# Tuning a minibinder against TsaE

The target is the bacterial tRNA threonylcarbamoyladenosine biosynthesis protein TsaE.

Target sequence: MTIETNNPEETIELGKRLGLGLTKGTIIGFFGDLGSGKTTMIKGIAQGLGVKDLVKSPSFVVVTEYQGKFPVYHIDLYRINKPDELLEIGFFDYLYGDGVSLVEWAERAGNLLPDNAVKIKIEIINHNQRRITITNLSQPL

Starting binder: MERDERERARLDERRREALELFEEFRDENDPPVRDIRVTFTGDSFFFRFRDPADGTRIVILFPLEP

Co-folded model of the target and the binder:
Amino acid sequence: MTIETNNPEETIELGKRLGLGLTKGTIIGFFGDLGSGKTTMIKGIAQGLGVKDLVKSPSFVVVTEYQGKFPVYHIDLYRINKPDELLEIGFFDYLYGDGVSLVEWAERAGNLLPDNAVKIKIEIINHNQRRITITNLSQPL
Amino acid sequence: MERDERERARLDERRREALELFEEFRDENDPPVRDIRVTFTGDSFFFRFRDPADGTRIVILFPLEP
């Protein structure tokens, strides 16, 4: 499905609605250019999952483990360049663990991201507007 | 045996470099981080620790070269 948002607050609210419906074991890959709003939507999703911590994406951080109604694994692959680095972070232990995995720059995982993962593509339409395409979502919003 | 000793010395030097970089990264106003684990793969170091402010588990990556 495709949804357009007109500002970051709408993207957060969309993320929150999505997060309320997520179940254990859900894997979400995020795709989009720098500044498209991937982390903004993840803030919303984390809120919908009951995470109370401040969600950030600072440089060099690859994994942050939050606690909501179940574990929330925020994985940012921006700096990952080699398959050995994915193994070193325990990528599969997160994806197939007991929580929800939110993977930024998911294209860097290549075929290691399952084909049935939820995929969220965020396109920049203009300065304030985003087009968000969600695929493989098992339950509609 | 000589290869093993040289490799250990190389690993020790890399770990020292990694810890220096971590101290530059750390906010000097934050409480000290305890129980930091350092590993490396190729040209990168990985630090595993708990954020002293809220206990959140964090993994960071530091490349040796840009």
């Amino acid at each position: 499905m495709t949804i357009e948002t007109n500002n970051p607050e709408e993207t957060i609210e969309l993320g929150k609605r999505l997060g309320l419906g997520l179940t254990k074991g859900t894997i979400i890959g995020f795709f989009g250019d720098l500044g498209s709003g991937k982390t903004t939507m993840i803030k919303g999703i984390a809120q919908g999952l009951g995470v109370k911590d401040l969600v950030k994406s600072p440089s060099f951080v690859v994994v942050t483990e939050y606690q909501g109604k179940f574990p929330v694994y925020h994985i940012d692959l921006y700096r990952i360049n080699k398959p050995d680095e994915l193994l070193e972070i325990g990528f599969f232990d997160y994806l197939y663990g007991d929580g929800v995995s939110l993977v930024e720059w998911a294209e860097r995982a290549g075929n290691l991201l399952p084909d049935n993962a939820v995929k969220i593509k965020i396109e920049i339409i203009n300065h304030n507007q985003r087009r968000i395409t969600i695929t493989n979502l098992s339950q509609p919003l | 045996m000589e290869r093993d000793e040289r490799e250990r010395a190389r690993l020790d030097e890399r770990r020292r470099e990694a810890l220096e970089l971590f101290e530059e990264f750390r906010d000097e106003n934050d409480p000290p981080v305890r129980d930091i684990r350092v590993t490396f793969t190729g040209d990168s170091f990985f630090f595993r620790f708990r954020d002293p402010a809220d206990g959140t588990r964090i993994v960071i990556l530091f490349p040796l070269e840009p």

Nothing here is measured: every structure and outcome is a computed prediction.

## Candidate 1

Q: Binder D54 lies near the like-charged target D53, and binder I58 rests against target V61. Does D54T+I58Y improve complementarity at the interface?

A: Yes, predicted binding improves, and this becomes the incumbent. T54 only grazes target D53, which now hydrogen-bonds to binder T56, while Y58 reaches target V61 and T64. Less repulsion and broader packing probably outweigh the loss of a salt bridge and some contact with target F60, though the two mutations cannot be credited separately.

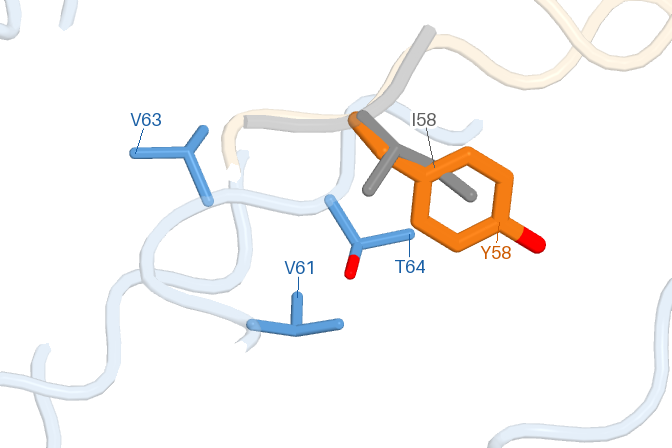
I58Y beside target V61, V63 and T64, with the old side chain gray, the new one orange and target residues blue. The close-ups each come from a single predicted structure, whose polar contacts are dashed; the text counts only contacts that most of the models share.

## Candidate 2

Q: Binder R48 hydrogen-bonds to the backbone of target E88. Binder T54 grazes target D53, while binder T56 bonds to that aspartate and touches target Y66. With R48V+T54N+T56Y, is binding tightened or loosened?

A: Loosened, by the look of the prediction, so the incumbent stays. No reliable bound arrangement emerges. Valine cannot replace arginine's side-chain hydrogen bond, and tyrosine may be too bulky at position 56.

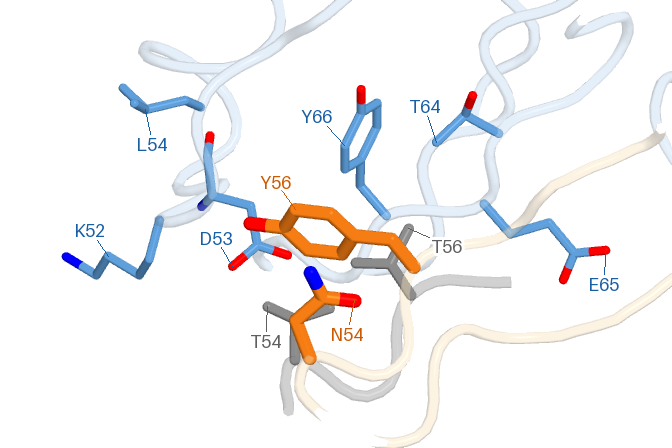
T56Y and T54N, overlaid on the earlier design's pose, with target K52, D53, L54, T64, E65 and Y66.

## Candidate 3

Q: On binder strand 3, V59 pairs with the backbone of target V62 and V63, L61 pairs with target F60 and touches target R79, and P63 leans on target F60. Does V59G+L61M+P63F outperform the incumbent?

A: No, it is predicted to underperform and is dropped. Its placement on the target is uncertain. Glycine removes a packing side chain and may loosen the pairing strand, but the other mutations could also contribute.

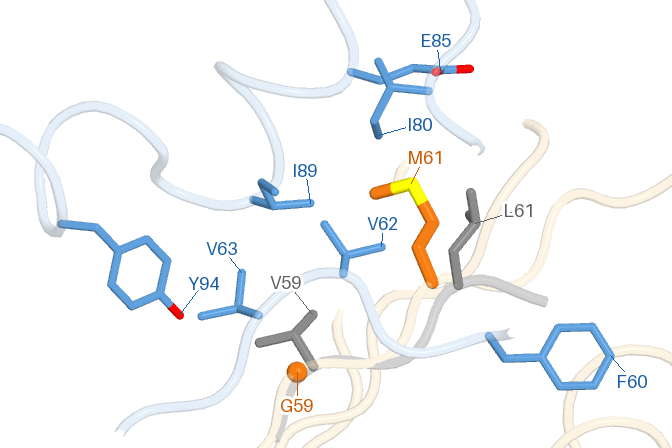
V59G and L61M among target F60, V62, V63, I80, E85, I89 and Y94.

## Candidate 4

Q: Binder F40, on strand 1, hardly reaches target E88, whose backbone accepts a hydrogen bond from binder R48 on strand 2. What verdict would you give F40L+R48A?

A: Strongly unfavourable; predicted binding falls sharply, and the incumbent stands. There is no dependable complex to inspect. As in candidate 2, losing the arginine is a plausible cause, although F40L might also disturb the binder's own fold.

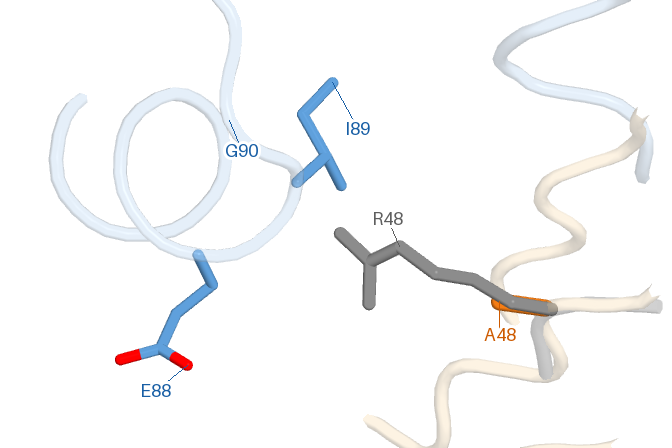
R48A near target E88, I89 and G90.

## Candidate 5

Q: Binder R57 lies against target E65 and pairs with its backbone, while binder Y58 contacts target V61 and T64. Can you tell whether R57T+Y58F damages the interface?

A: Yes, modelled binding suffers badly, and neither mutation is kept. The binder cannot be placed with confidence. Threonine gives up a long, positive side chain beside a glutamate, and phenylalanine gives up a hydroxyl; either loss could matter.

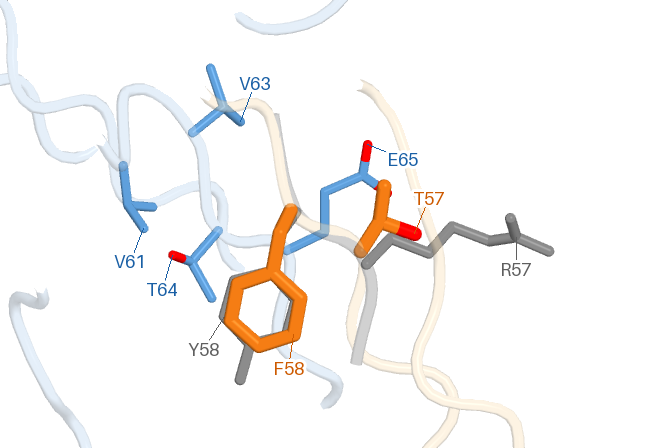
R57T and Y58F alongside target V61, V63, T64 and E65.

## Candidate 6

Q: Besides pairing with the target's backbone, binder V59 and L61 touch target V63 and R79, respectively. Does V59H+L61F make the association less stable?

A: Yes, it is predicted to become less stable, so the incumbent remains. With no trustworthy pose, the reason is a guess: two rigid rings may crowd the stretch where the backbones must approach closely.

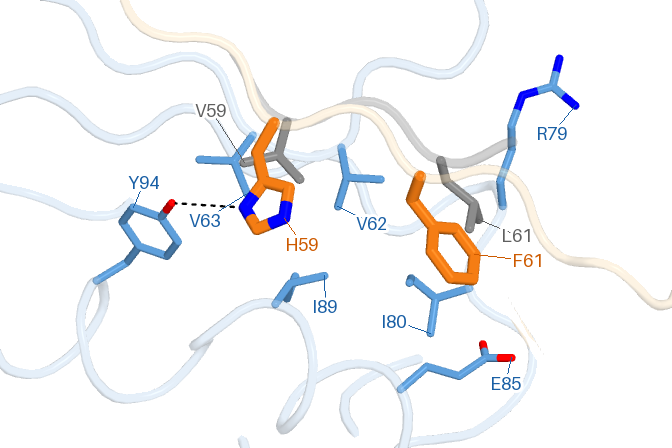
V59H and L61F with target V62, V63, R79, I80, E85, I89 and Y94.

## Candidate 7

Q: Binder N29 is in a loop with no lasting target contact, and binder I60 sits against target F60 and V61. Does N29E+I60L improve complementarity?

A: Yes, computed binding improves, and both mutations carry forward. L60 keeps the same partners, binder F62 regains target F60, and binder Y58 lets go of target V61. Leucine's shape may suit this hydrophobic patch better, though an indirect effect of N29E remains possible.

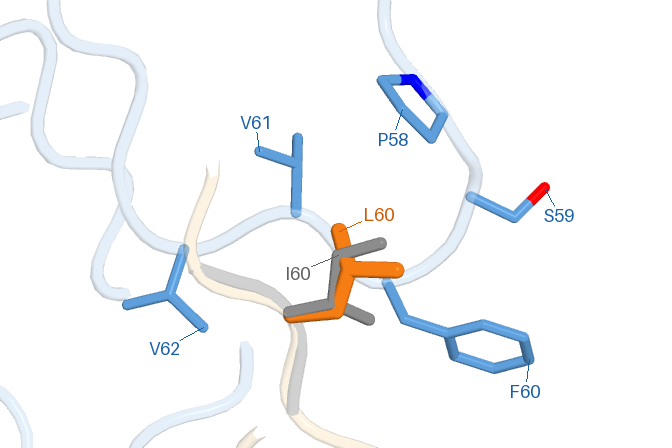
I60L beside target P58, S59, F60, V61 and V62.

## Candidate 8

Q: Binder F46, on strand 2, covers target E85, E88 and I89. Binder R57 and Y58 meet target E65 and T64, respectively. With F46I+R57A+Y58D, is binding tightened or loosened?

A: Loosened, according to the prediction, and the candidate is discarded. I46 misses target E85, A57 keeps only its backbone bond, and D58 scarcely reaches the target. Binder T39 and S44 also lose their hydrogen bonds. Despite some new contacts nearby, three smaller side chains probably leave too little packing.

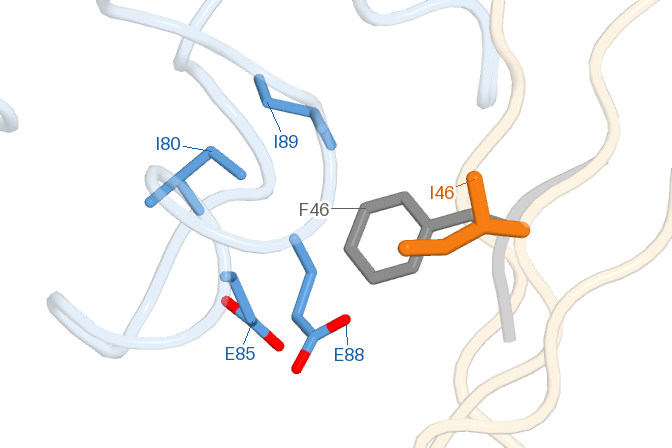
F46I with target I80, E85, E88 and I89.

## Candidate 9

Q: In the incumbent, F46 still covers target E85, E88 and I89, and R57 lies along target E65. Does F46Y+R57L outperform it?

A: No, it underperforms by a wide predicted margin and is set aside. No convincing complex is found. The added hydroxyl may be hard to accommodate at position 46, and leucine cannot complement the charge of target E65.

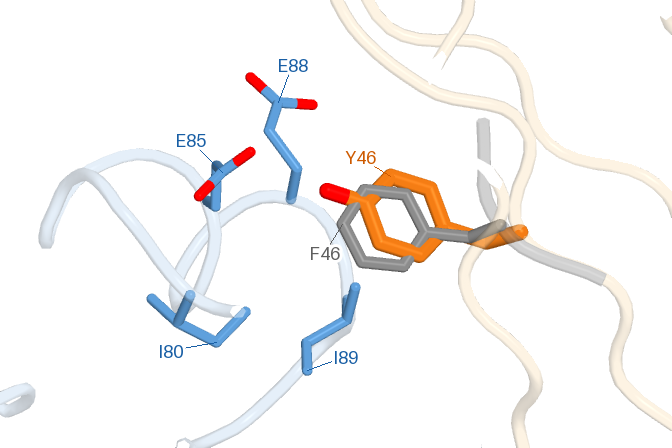
F46Y facing target I80, E85, E88 and I89.

## Candidate 10

Q: Binder E23, in the helix, has no steady target partner. Binder T56 touches target Y66, and binder L61 touches target V62 and R79. What is your verdict on E23D+T56I+L61M?

A: Favourable; predicted binding goes up, making this the incumbent. D23 stays off the interface, I56 adds target D53, and M61 extends to target I80 and E85 while keeping its backbone pairing. The wider packing plausibly offsets a hydrogen bond lost by binder S44. L61M also appears in candidate 3, so its companions there now look the likelier culprits.

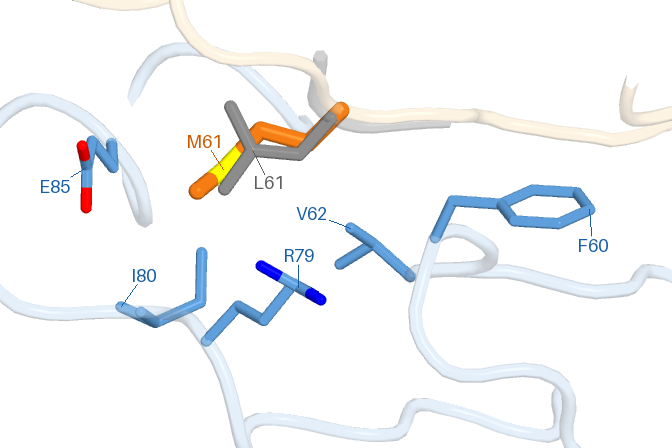
L61M among target F60, V62, R79, I80 and E85.

## Candidate 11

Q: Binder Y58 rests on target T64. Can you tell whether Y58S damages the interface?

A: Yes, binding is expected to suffer, so tyrosine stays. S58 merely brushes target V63 and T64, and no other contacts change. This lone mutation suggests that position 58 needs enough bulk to reach the target's strand, although candidate 5 cautions that bulk alone may not suffice.

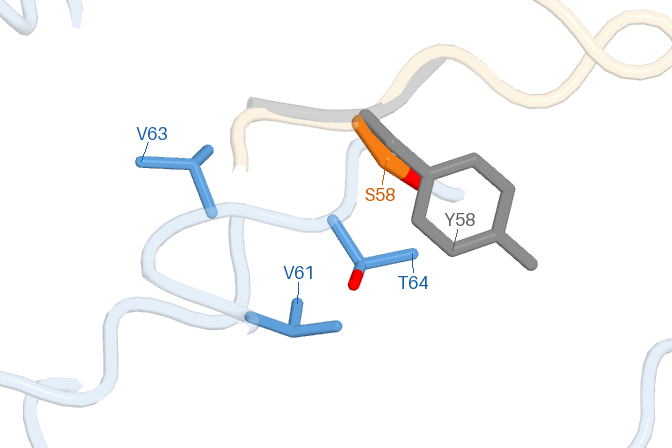
Y58S opposite target V61, V63 and T64.

## Candidate 12

Q: Binder L21 touches target F60 from the helix, binder F46 covers target E85, E88 and I89, and binder P52 has no regular contact. Does L21G+F46I+P52A make the association less stable?

A: No, predicted stability is about the same, and the incumbent is retained. G21 loses target F60, and I46 holds only target E88. Other contacts go too, but binder V59 picks up target I89 and binder T54 meets target D53, which may compensate. The contacts do not fully explain the tie.

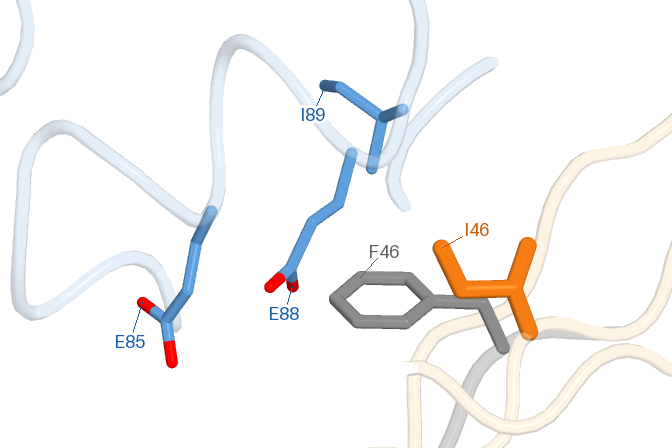
F46I next to target E85, E88 and I89.

## Candidate 13

Q: Binder F46 and R48 both engage target E88, the first by packing and the second by a salt bridge and a hydrogen bond to its backbone. Does F46Y+R48S improve complementarity?

A: No, predicted binding worsens greatly, and the incumbent holds. The bound geometry is unresolved. Serine is probably too short to replace arginine and lacks its charge, while F46Y again accompanies a steep fall, so both remain suspects.

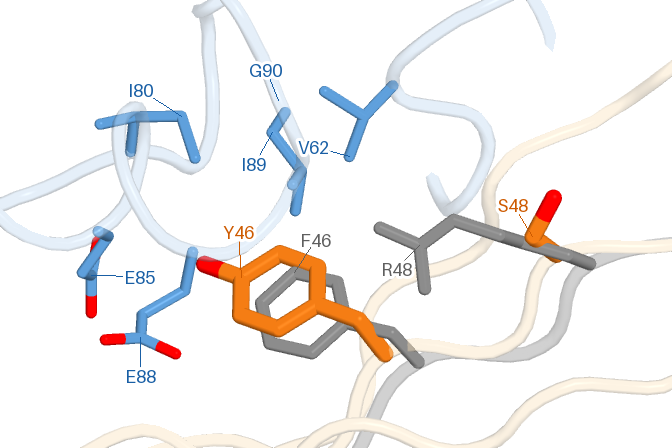
F46Y and R48S with target V62, I80, E85, E88, I89 and G90.

## Candidate 14

Q: The binder's own E65, in its terminal loop, makes no persistent target contact. With E65T, is binding tightened or loosened?

A: Seemingly neither, in the prediction, and the mutation is not adopted. T65 also stays clear. Binder Y58 and L60 gain target P58, while binder M61 loses target V62. This tail position probably matters little.

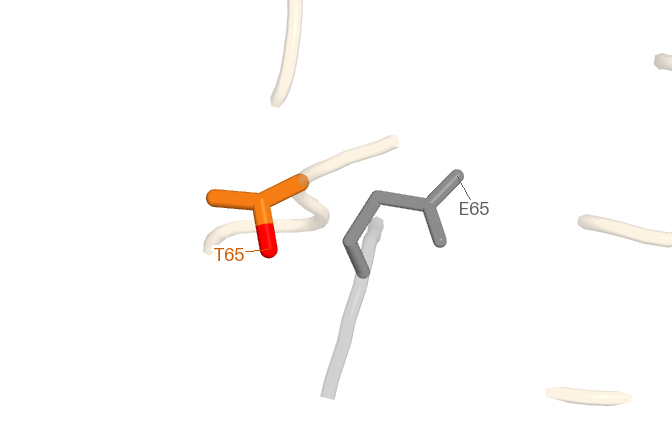
Binder mutation E65T, with no target residue close enough to draw.

## Candidate 15

Q: Binder F25, in the helix, nestles against target P58, F60 and V61 and makes a backbone hydrogen bond to target K56. Binder F46 covers target E85, E88 and I89. Does F25Y+F46M outperform the incumbent?

A: No, its modelled binding is weaker, and it is dropped. M46 keeps the same partners, but Y25 retains only target F60, and binder T41 loses contacts with target D84 and E88. A hydroxyl may suit the nonpolar patch poorly, or methionine may support its neighbours less well than a ring.

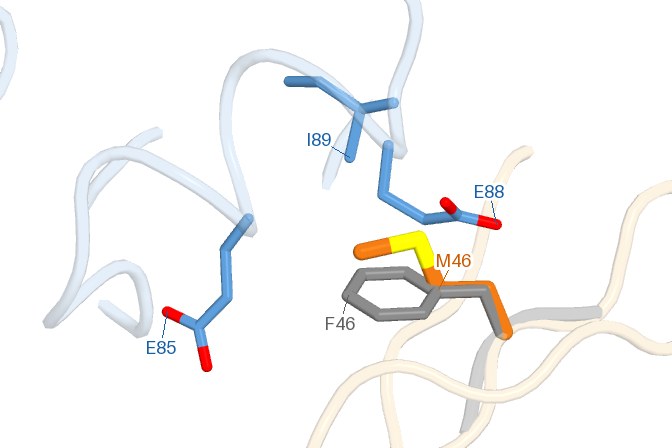
F46M against target E85, E88 and I89.

## Candidate 16

Q: Binder D30 is a loop residue without a steady target partner, and binder S44, on strand 2, only skims target E85. What verdict would you give D30G+S44N?

A: Favourable; computed binding rises, and both mutations join the incumbent. N44 hydrogen-bonds to target E85, presumably helped by its longer reach. G30 makes no lasting contact, but target K56 gains a salt bridge with binder D27 and packing with binder F25. Glycine may let the loop adjust, so either mutation could be responsible.

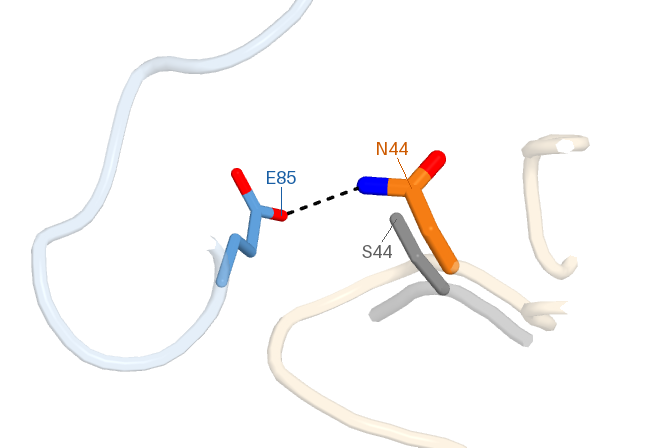
S44N beside target E85.

## Candidate 17

Q: Binder R37, on strand 1, has no consistent contact with the target. Can you tell whether R37I damages the interface?

A: No damage is predicted; binding likely benefits, and the mutation is kept. I37 has no steady contact either. Binder D27 gains target L54 and binder M61 adds a backbone hydrogen bond to target R79, while binder F25 leaves target F60. The effect seems indirect, perhaps reflecting isoleucine's preference for strands.

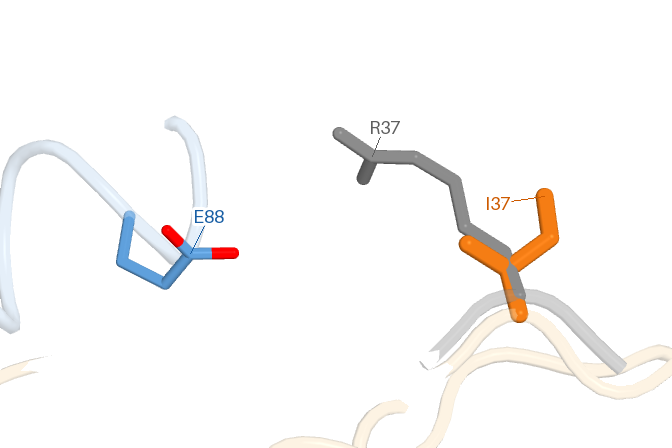
R37I with target E88.

## Candidate 18

Q: Binder F46 covers target E85, E88 and I89, while binder E65 remains off the interface. Does F46I+E65T make the association less stable?

A: Yes, it is predicted to be far less stable, and the incumbent stays. I46 touches only target E88, and T65 finds no partner. Binder V59 gains target I89, but binder D27 loses target L54 and K56, and binder T39 loses its hydrogen bond. Since E65T alone is neutral in candidate 14, F46I is the likelier cause, though the tie in candidate 12 suggests its cost depends on the surrounding sequence.

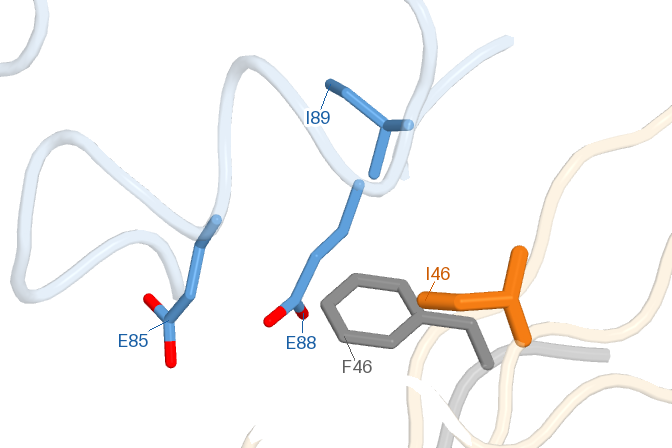
F46I beside target E85, E88 and I89.

## What TsaE wants from a binder

The best design is candidate 17, predicted to bind far better than the start. It carries E23D+N29E+D30G+R37I+S44N+D54T+T56I+I58Y+I60L+L61M.

Final sequence: MERDERERARLDERRREALELFDEFRDEEGPPVRDIIVTFTGDNFFFRFRDPATGIRYVLMFPLEP

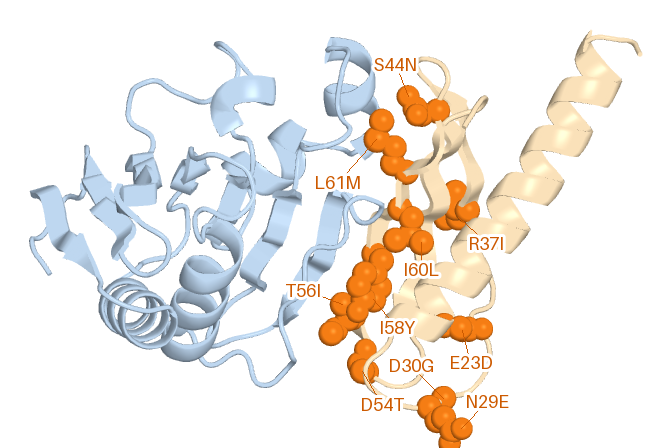
The whole final complex, with the target pale blue, the binder pale orange and side chains that differ from the start as orange spheres.

The predictions favour a binder strand whose positions 57, 59 and 61 pair with the target's backbone from F60 to E65. Its preferred side chains are isoleucine at 56, arginine at 57, tyrosine at 58, compact valine at 59, leucine at 60 and long, flexible methionine at 61. Binder L21, F25 and F62 add hydrophobic cover around target P58 and F60, and binder D27 complements target K56.

Against the acidic target helix bearing E85 and E88, the predictions favour phenylalanine at binder position 46, surrounded by hydrogen-bond donors: T39, T41, N44 and R48.

They argue against shrinking binder Y58. Less certainly, because these mutations come in groups, they also discourage replacing F25, F46, R48, R57 or V59, or leaving a negative charge beside target D53.